The starting design is a nanobody of 124 residues, directed at an anticodon-binding domain-containing protein of the class I aminoacyl-tRNA synthetases from a Dehalococcoidales bacterium.

Target sequence: MSTTVNALEKTLGCLKGSESFDHDSLEQSLRPLAEELGLKAGQLFGAIRVAVTGLTVSPPLFETMMVLGRKKCLERLEKAITKLSCMEK

Starting nanobody sequence: EVQLVESGGGLVQPGGSLRLSCAASGRTLSVLMQGWYRQAPGKGRELVAGILFERNKTGYADSVKGRFTISRDNAKNTLYLQMNSLRPEDTAVYYCAFYDFNRDRFNFVFVTYWGQGTLVTVSS

Here is the predicted structure of the unmutated complex.
Amino acid sequence: MSTTVNALEKTLGCLKGSESFDHDSLEQSLRPLAEELGLKAGQLFGAIRVAVTGLTVSPPLFETMMVLGRKKCLERLEKAITKLSCMEK
Amino acid sequence: EVQLVESGGGLVQPGGSLRLSCAASGRTLSVLMQGWYRQAPGKGRELVAGILFERNKTGYADSVKGRFTISRDNAKNTLYLQMNSLRPEDTAVYYCAFYDFNRDRFNFVFVTYWGQGTLVTVSS
Repeated sequence: MSTTVNALEKTLGCLKGSESFDHDSLEQSLRPLAEELGLKAGQLFGAIRVAVTGLTVSPPLFETMMVLGRKKCLERLEKAITKLSCMEK
Repeated sequence: EVQLVESGGGLVQPGGSLRLSCAASGRTLSVLMQGWYRQAPGKGRELVAGILFERNKTGYADSVKGRFTISRDNAKNTLYLQMNSLRPEDTAVYYCAFYDFNRDRFNFVFVTYWGQGTLVTVSS
């Protein structure tokens, strides 16, 4: 399993379980996740940014996620995981 | 140069309403997102409402959802925040922000424009 696919799957699970979807809540959930995965925060956030926005450079990630909403973010994460898993095979 | 000027703040009683405006002057190229932030005394600045240019998708912090409405008037290049059912906890300086994706001679550059802020005080 690639590091990116694993990271996005863990992110998906973390976000499904969160009560709030705002900047502080997202950072509070995802920064420790990066540490757990042995990634720098920028590595994890970069993968999420591409999955959610399709861009490597964008407006602030967590604010963008809040505006986009939980449902759309989860949908885009799921699509990215599926796509990356297929490309690995 | 883009300048953002907020207006509409003031003193209001709990349960009251205010409408904030953020007028932009100068030229933007591709504003991807706009938002209203607030900063209460002794606290950090937080996004309370945002609007994405794509499909005009709006989003709100849980603390204001159902009470605040963000909107914009593209002809006037103005962003609005309608604030209803105001509470003492909404007391803060409110700032607007435009996230512009601009082009420097050979590169794309994100530029964030901030207004000076407008004070909203909710007190009986």

The nanobody sits across a target loop, which includes V57 to P60, and a helical stretch from E63 to L68. With residues numbered sequentially along each chain, not by an antibody scheme, its CDR3 residues Y99 and F110 lie against the loop. In CDR1, L32 touches target P59, while M33 reaches both loop and helix. Framework residues Y37 and L47 meet the helix around E63, and CDR2 residues L52 and K57 cover V67 and L68.

All structures here are computed, and every effect on binding is a judgment drawn from a predicted interface, not a measurement. Each design is compared with the baseline, the best design up to that point, which is initially the starting nanobody.

## Design 1: G59P

G59P, in the nanobody's CDR2, is predicted to bind far worse. The glycine only grazes target M66 and V67, yet with proline the complex cannot be modelled reliably. Proline restricts the backbone and removes an amide hydrogen, so it may distort the segment facing the helix.

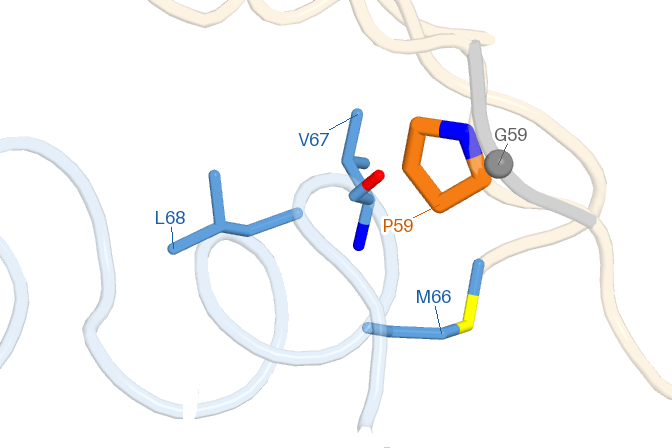
G59P is overlaid on the baseline pose near target M66, V67 and L68, with the old residue in gray, the new one in orange and the target's residues in blue. Dashes in these pictures mark polar contacts in a single prediction; the text follows the consensus of the predictions, so the two can differ.

## Design 2: L52R

The CDR2 edit L52R is expected to hurt binding badly. Leucine rests against target V67 and L68, whereas the arginine design has no dependable placement. A likely reason is the cost of pressing a long, charged side chain onto a hydrophobic patch.

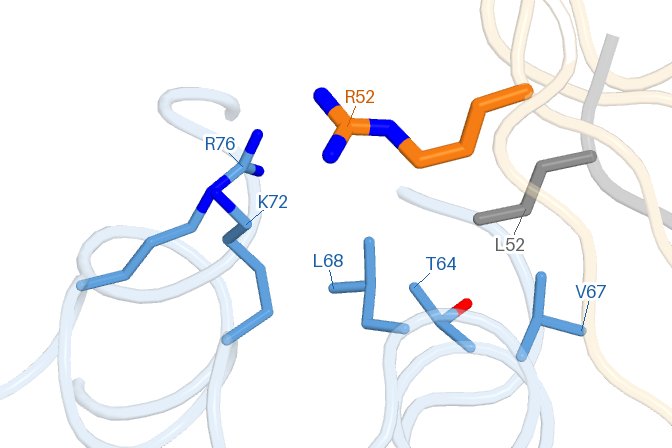
L52R is shown with target T64, V67, L68, K72 and R76.

## Design 3: G59Y

With G59Y, the nanobody is predicted to bind much worse. The light touch of glycine on target M66 and V67 gives way to an uncertain binding position. Tyrosine and proline are very different, so their shared outcome suggests that this spot has little room or needs glycine's backbone freedom.

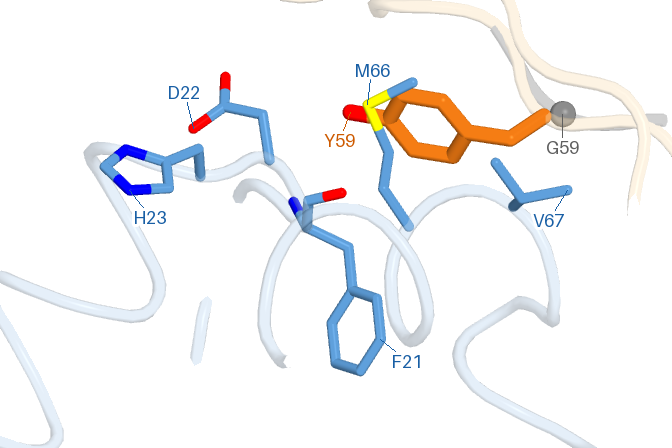
G59Y is placed on the baseline pose beside target F21, D22, H23, M66 and V67.

## Design 4: L32I

L32I, in CDR1, is predicted to be neutral. Isoleucine leans on target P59 just as leucine does, although the neighboring nanobody residue M33 loses touch with target V67. Either hydrophobic shape appears adequate against the proline ring, and the baseline keeps L32.

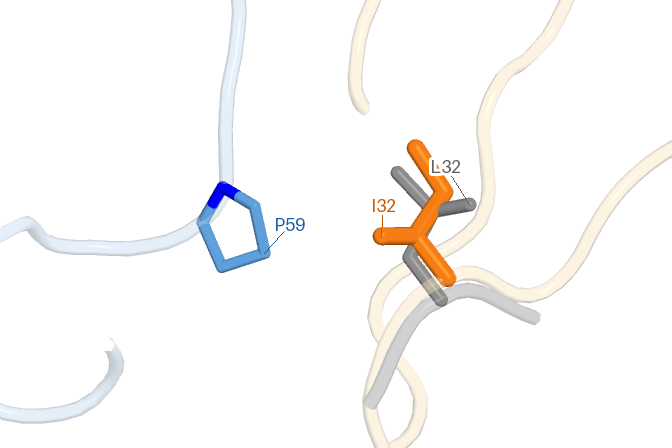
L32I is shown next to target P59.

## Design 5: M33T

M33T is predicted to impair binding severely. This CDR1 methionine spans target P59, E63 and V67, linking the loop to the helix, and without it the model finds no convincing arrangement. Threonine is shorter and more polar, and probably cannot fill the same space.

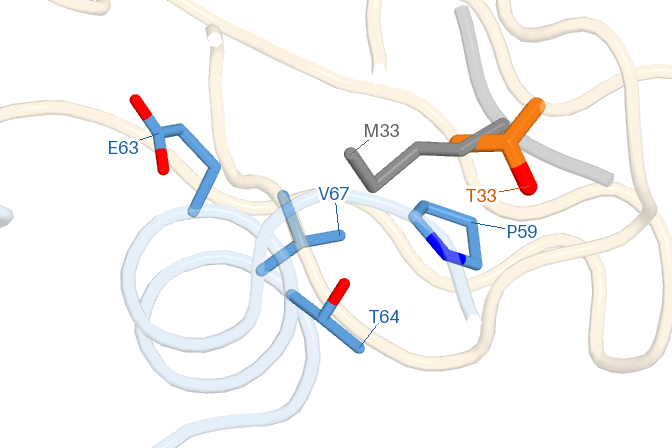
M33T is superimposed on the baseline pose with target P59, E63, T64 and V67.

## Design 6: L52Q

The prediction for L52Q is strongly deleterious. Leucine's fit against target V67 and L68 is replaced by an unreliable model of the complex. Glutamine is uncharged, so the trouble with arginine probably goes beyond charge: this patch seems to disfavor polar groups.

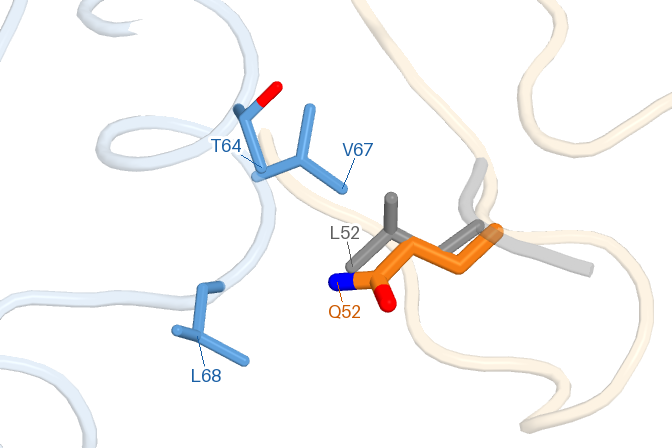
L52Q is overlaid on the baseline pose near target T64, V67 and L68.

## Design 7: M33S, K57M and G59K

Together, M33S, K57M and G59K are predicted to bind far worse, and no trustworthy pose emerges. The edits remove the methionine lying across target P59, E63 and V67, the lysine that hydrogen bonds to the V67 backbone, and the glycine beside M66. Earlier results make nanobody positions 33 and 59 plausible culprits, but the effects cannot be separated, and K57M cannot be judged.

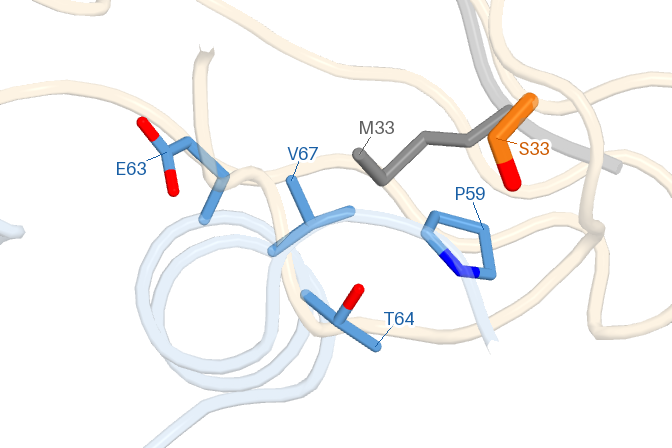
M33S is placed on the baseline pose among target P59, E63, T64 and V67.

## Design 8: Y99L

In CDR3, Y99L is expected to hurt considerably. Tyrosine lies against target P59 and P60, while the leucine design cannot be positioned with confidence. Aromatic rings pair well with proline rings, and leucine may lack the flat face and reach needed here.

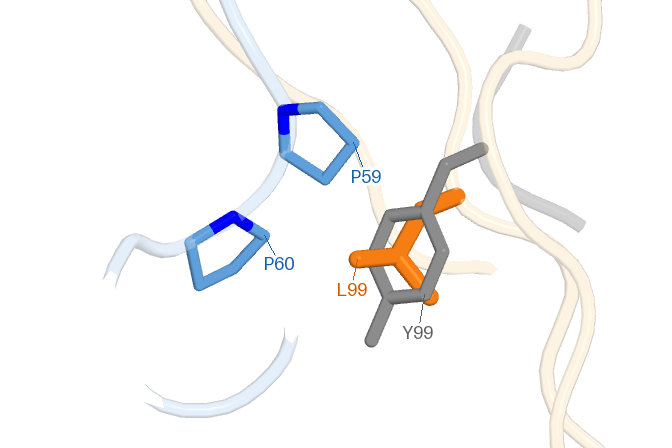
Y99L is shown with target P59 and P60.

## Design 9: K57I

K57I, in CDR2, is predicted to improve binding. Lysine hydrogen bonds to the backbone of target V67 and rests on L68. Isoleucine gives up that bond, stays on L68 and adds contact with target K72. Its hydrocarbon side chain plausibly suits the leucine and the nonpolar stem of K72, and it removes a positive charge near target K72 and R76. Losing a hydrogen bond can thus be a worthwhile trade, and this design becomes the baseline.

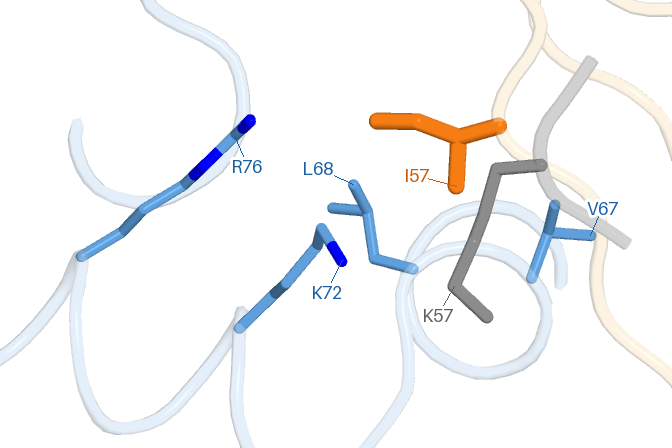
K57I is shown alongside target V67, L68, K72 and R76.

## Design 10: L52I

On the new baseline, L52I is predicted to bind worse. Isoleucine still covers target V67 and L68, but its surroundings shift: nanobody M33 gains contact with target T64, and nanobody R55 comes close to target R76. Repulsion between the arginines may account for the setback, as may isoleucine's different branching. The edit is not kept at this step.

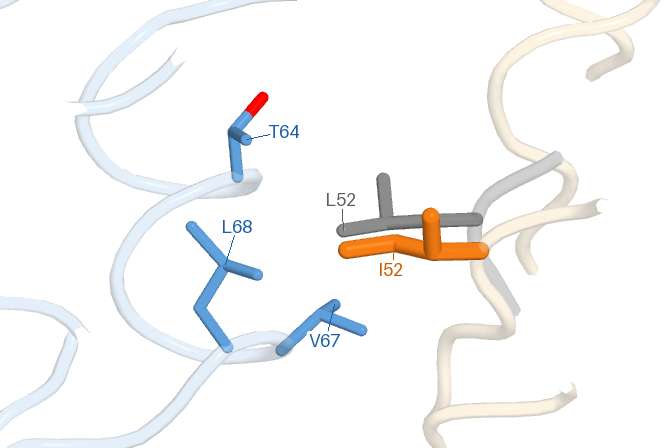
L52I is shown with target T64, V67 and L68.

## Design 11: L52I, E54S and F110V

The combination of L52I, E54S and F110V is predicted to be beneficial. Nanobody I52 holds on to target V67 and L68, and M33 again reaches target T64. In CDR2, serine gives up the salt bridge that E54 makes with target R76 in the baseline and forms no lasting contact. In CDR3, valine keeps phenylalanine's contacts with target V57 and S58 but no longer reaches P59.

These contacts do not readily explain the gain. Since L52I alone is expected to hurt, one or both of its companions presumably compensate, but neither is tested separately. All three edits enter the baseline.

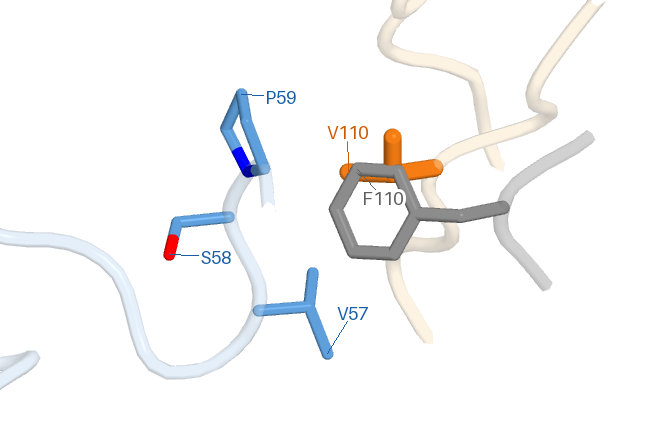
F110V is shown beside target V57, S58 and P59.

## Design 12: Y99L and F101A

Pairing Y99L with F101A is predicted to impair binding heavily. CDR3 loses the tyrosine on target P59 and P60 and a phenylalanine that just brushes target V57, leaving the nanobody's placement in doubt. Y99L alone has a similar outcome in design 8, so it may be sufficient cause, and the effect of F101A remains unknown.

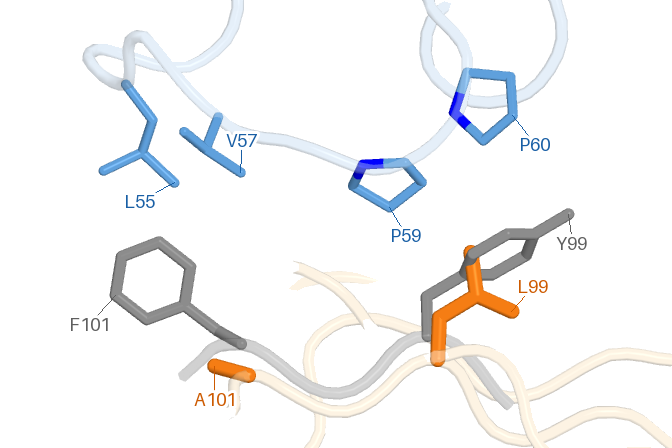
Y99L and F101A are shown with target L55, V57, P59 and P60.

## Design 13: F53V and F108P

F53V in CDR2 and F108P in CDR3 are together expected to help. Nanobody position 53 has no persistent target contact before or after, and position 108 only skims target V57 with either residue. The contacts therefore offer no explanation. A change in loop shape or stiffness is conceivable, but neither edit can be credited alone. Both are carried forward.

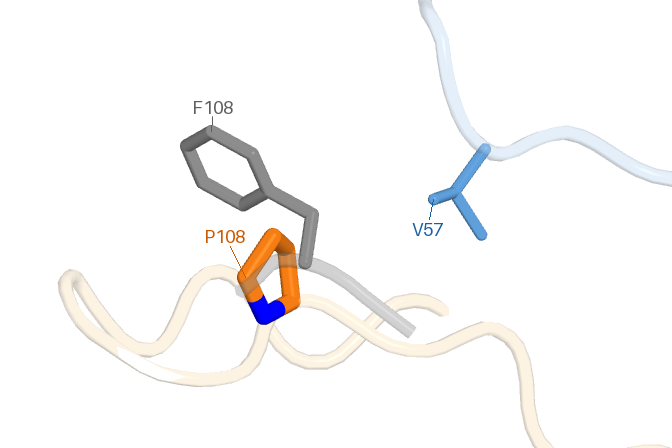
F108P is shown near target V57.

## Design 14: R55E

With R55E in CDR2, the nanobody is predicted to bind better. The baseline's arginine sits close to target R76, placing positive charges side by side, whereas glutamate forms a salt bridge with it. The gain most likely comes from turning repulsion into attraction. R76 regains the acidic partner it lost with E54S, now from the adjacent nanobody position, and the edit joins the baseline.

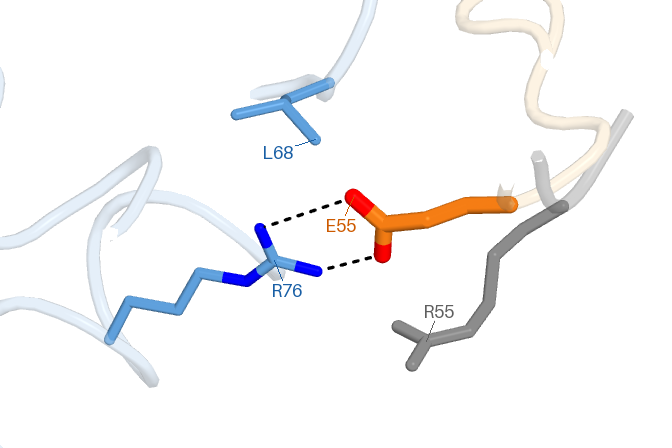
R55E is shown with target L68 and R76.

## Design 15: T112D

T112D, in CDR3, is predicted to leave binding about the same. Neither threonine nor aspartate makes a stable contact with the target, so the added negative charge has no evident partner. The baseline retains threonine.

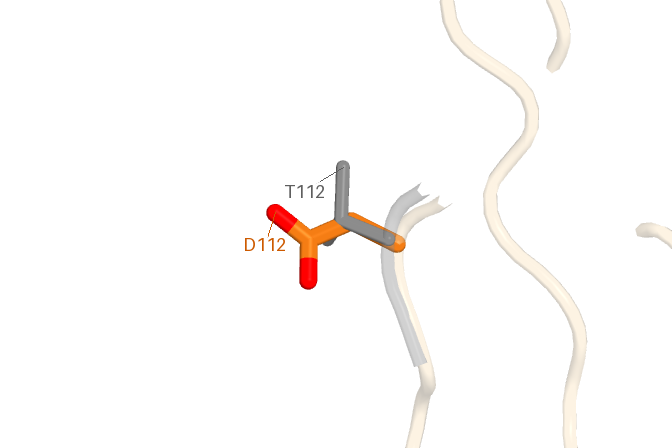
T112D is shown with no target residue close enough to be drawn.

## Design 16: V31I

The CDR1 edit V31I is predicted to be neutral. Although it neighbors nanobody L32 and M33, this position has no consistent contact with the target as either valine or isoleucine. The extra carbon apparently finds nothing to cover, and the edit is dropped.

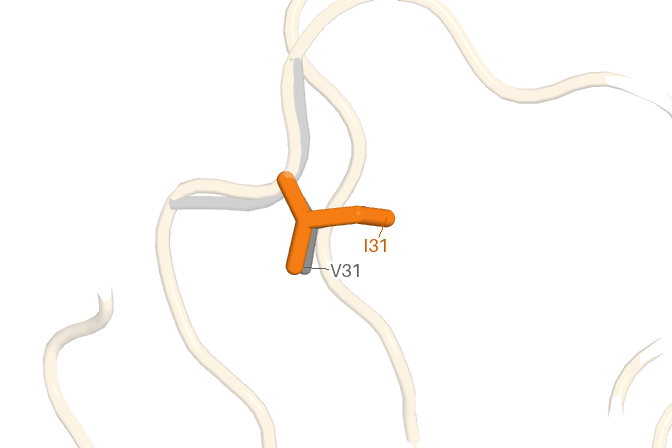
V31I is shown without target residues, as none lies near enough.

## Design 17: I52F, I57F and V110T

Combined, I52F, I57F and V110T are predicted to be highly deleterious. Nanobody F52 keeps target L68 but trades V67 for T64, and F57 meets L68 and K72 as isoleucine does. The more polar T110 only grazes target V57, S58 and P59, where valine sits firmly on V57 and S58. The aromatic rings may crowd the helix, or threonine may loosen the hold on the loop. The causes cannot be separated, and the baseline stands.

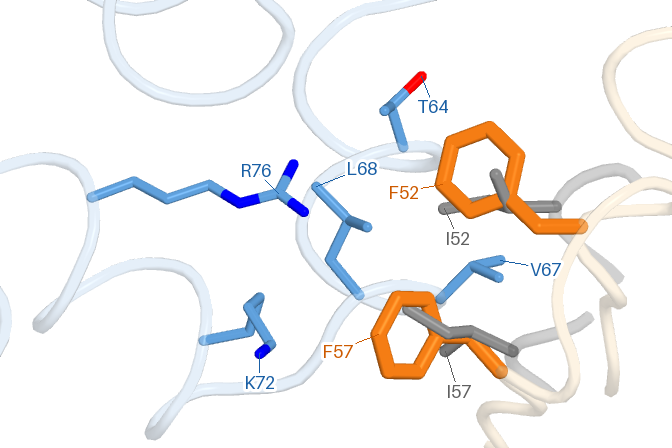
I52F and I57F are shown with target T64, V67, L68, K72 and R76.

## The final design

The best overall is design 14, which carries L52I, F53V, E54S, R55E, K57I, F108P and F110V. It is predicted to bind far better than the starting nanobody, and its interface is modelled with confidence.

Final nanobody sequence: EVQLVESGGGLVQPGGSLRLSCAASGRTLSVLMQGWYRQAPGKGRELVAGIIVSENITGYADSVKGRFTISRDNAKNTLYLQMNSLRPEDTAVYYCAFYDFNRDRFNPVVVTYWGQGTLVTVSS

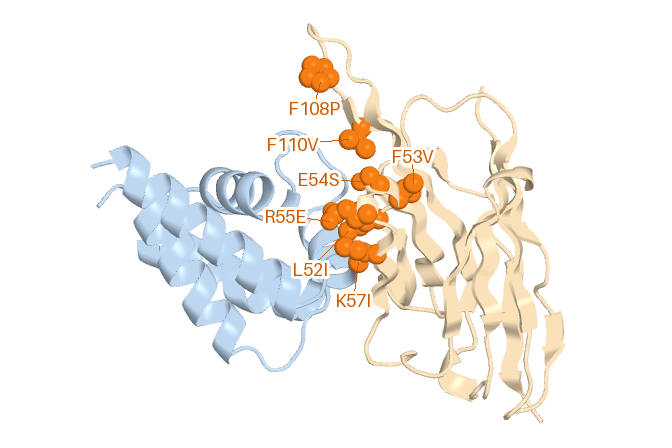
The whole final complex is shown with the target in pale blue, the nanobody in pale orange and the side chains that differ from the start as orange spheres.

## What this target wants

The predictions favor a largely hydrophobic surface covering both loop and helix. On the loop side, that means the aromatic nanobody Y99 against target P59 and P60, leucine or isoleucine at position 32, and the long M33 stretching from target P59 to E63, T64 and V67. Nanobody V110 covers target V57 and S58, though its own contribution is not isolated. Framework Y37 and L47 support the helix contact but are never varied.

Around target V67, L68 and K72, the predictions favor aliphatic side chains at nanobody positions 52 and 57. Isoleucine is preferred over lysine at 57, while at 52 it is supported only in combination with other edits. Beside this patch, glutamate at nanobody position 55 complements target R76.

The predictions argue against polar or charged residues at nanobody position 52, small polar residues at 33, leucine at 99, proline or bulky residues in place of G59, and a positive charge facing target R76. They also disfavor phenylalanines at 52 and 57 combined with threonine at 110.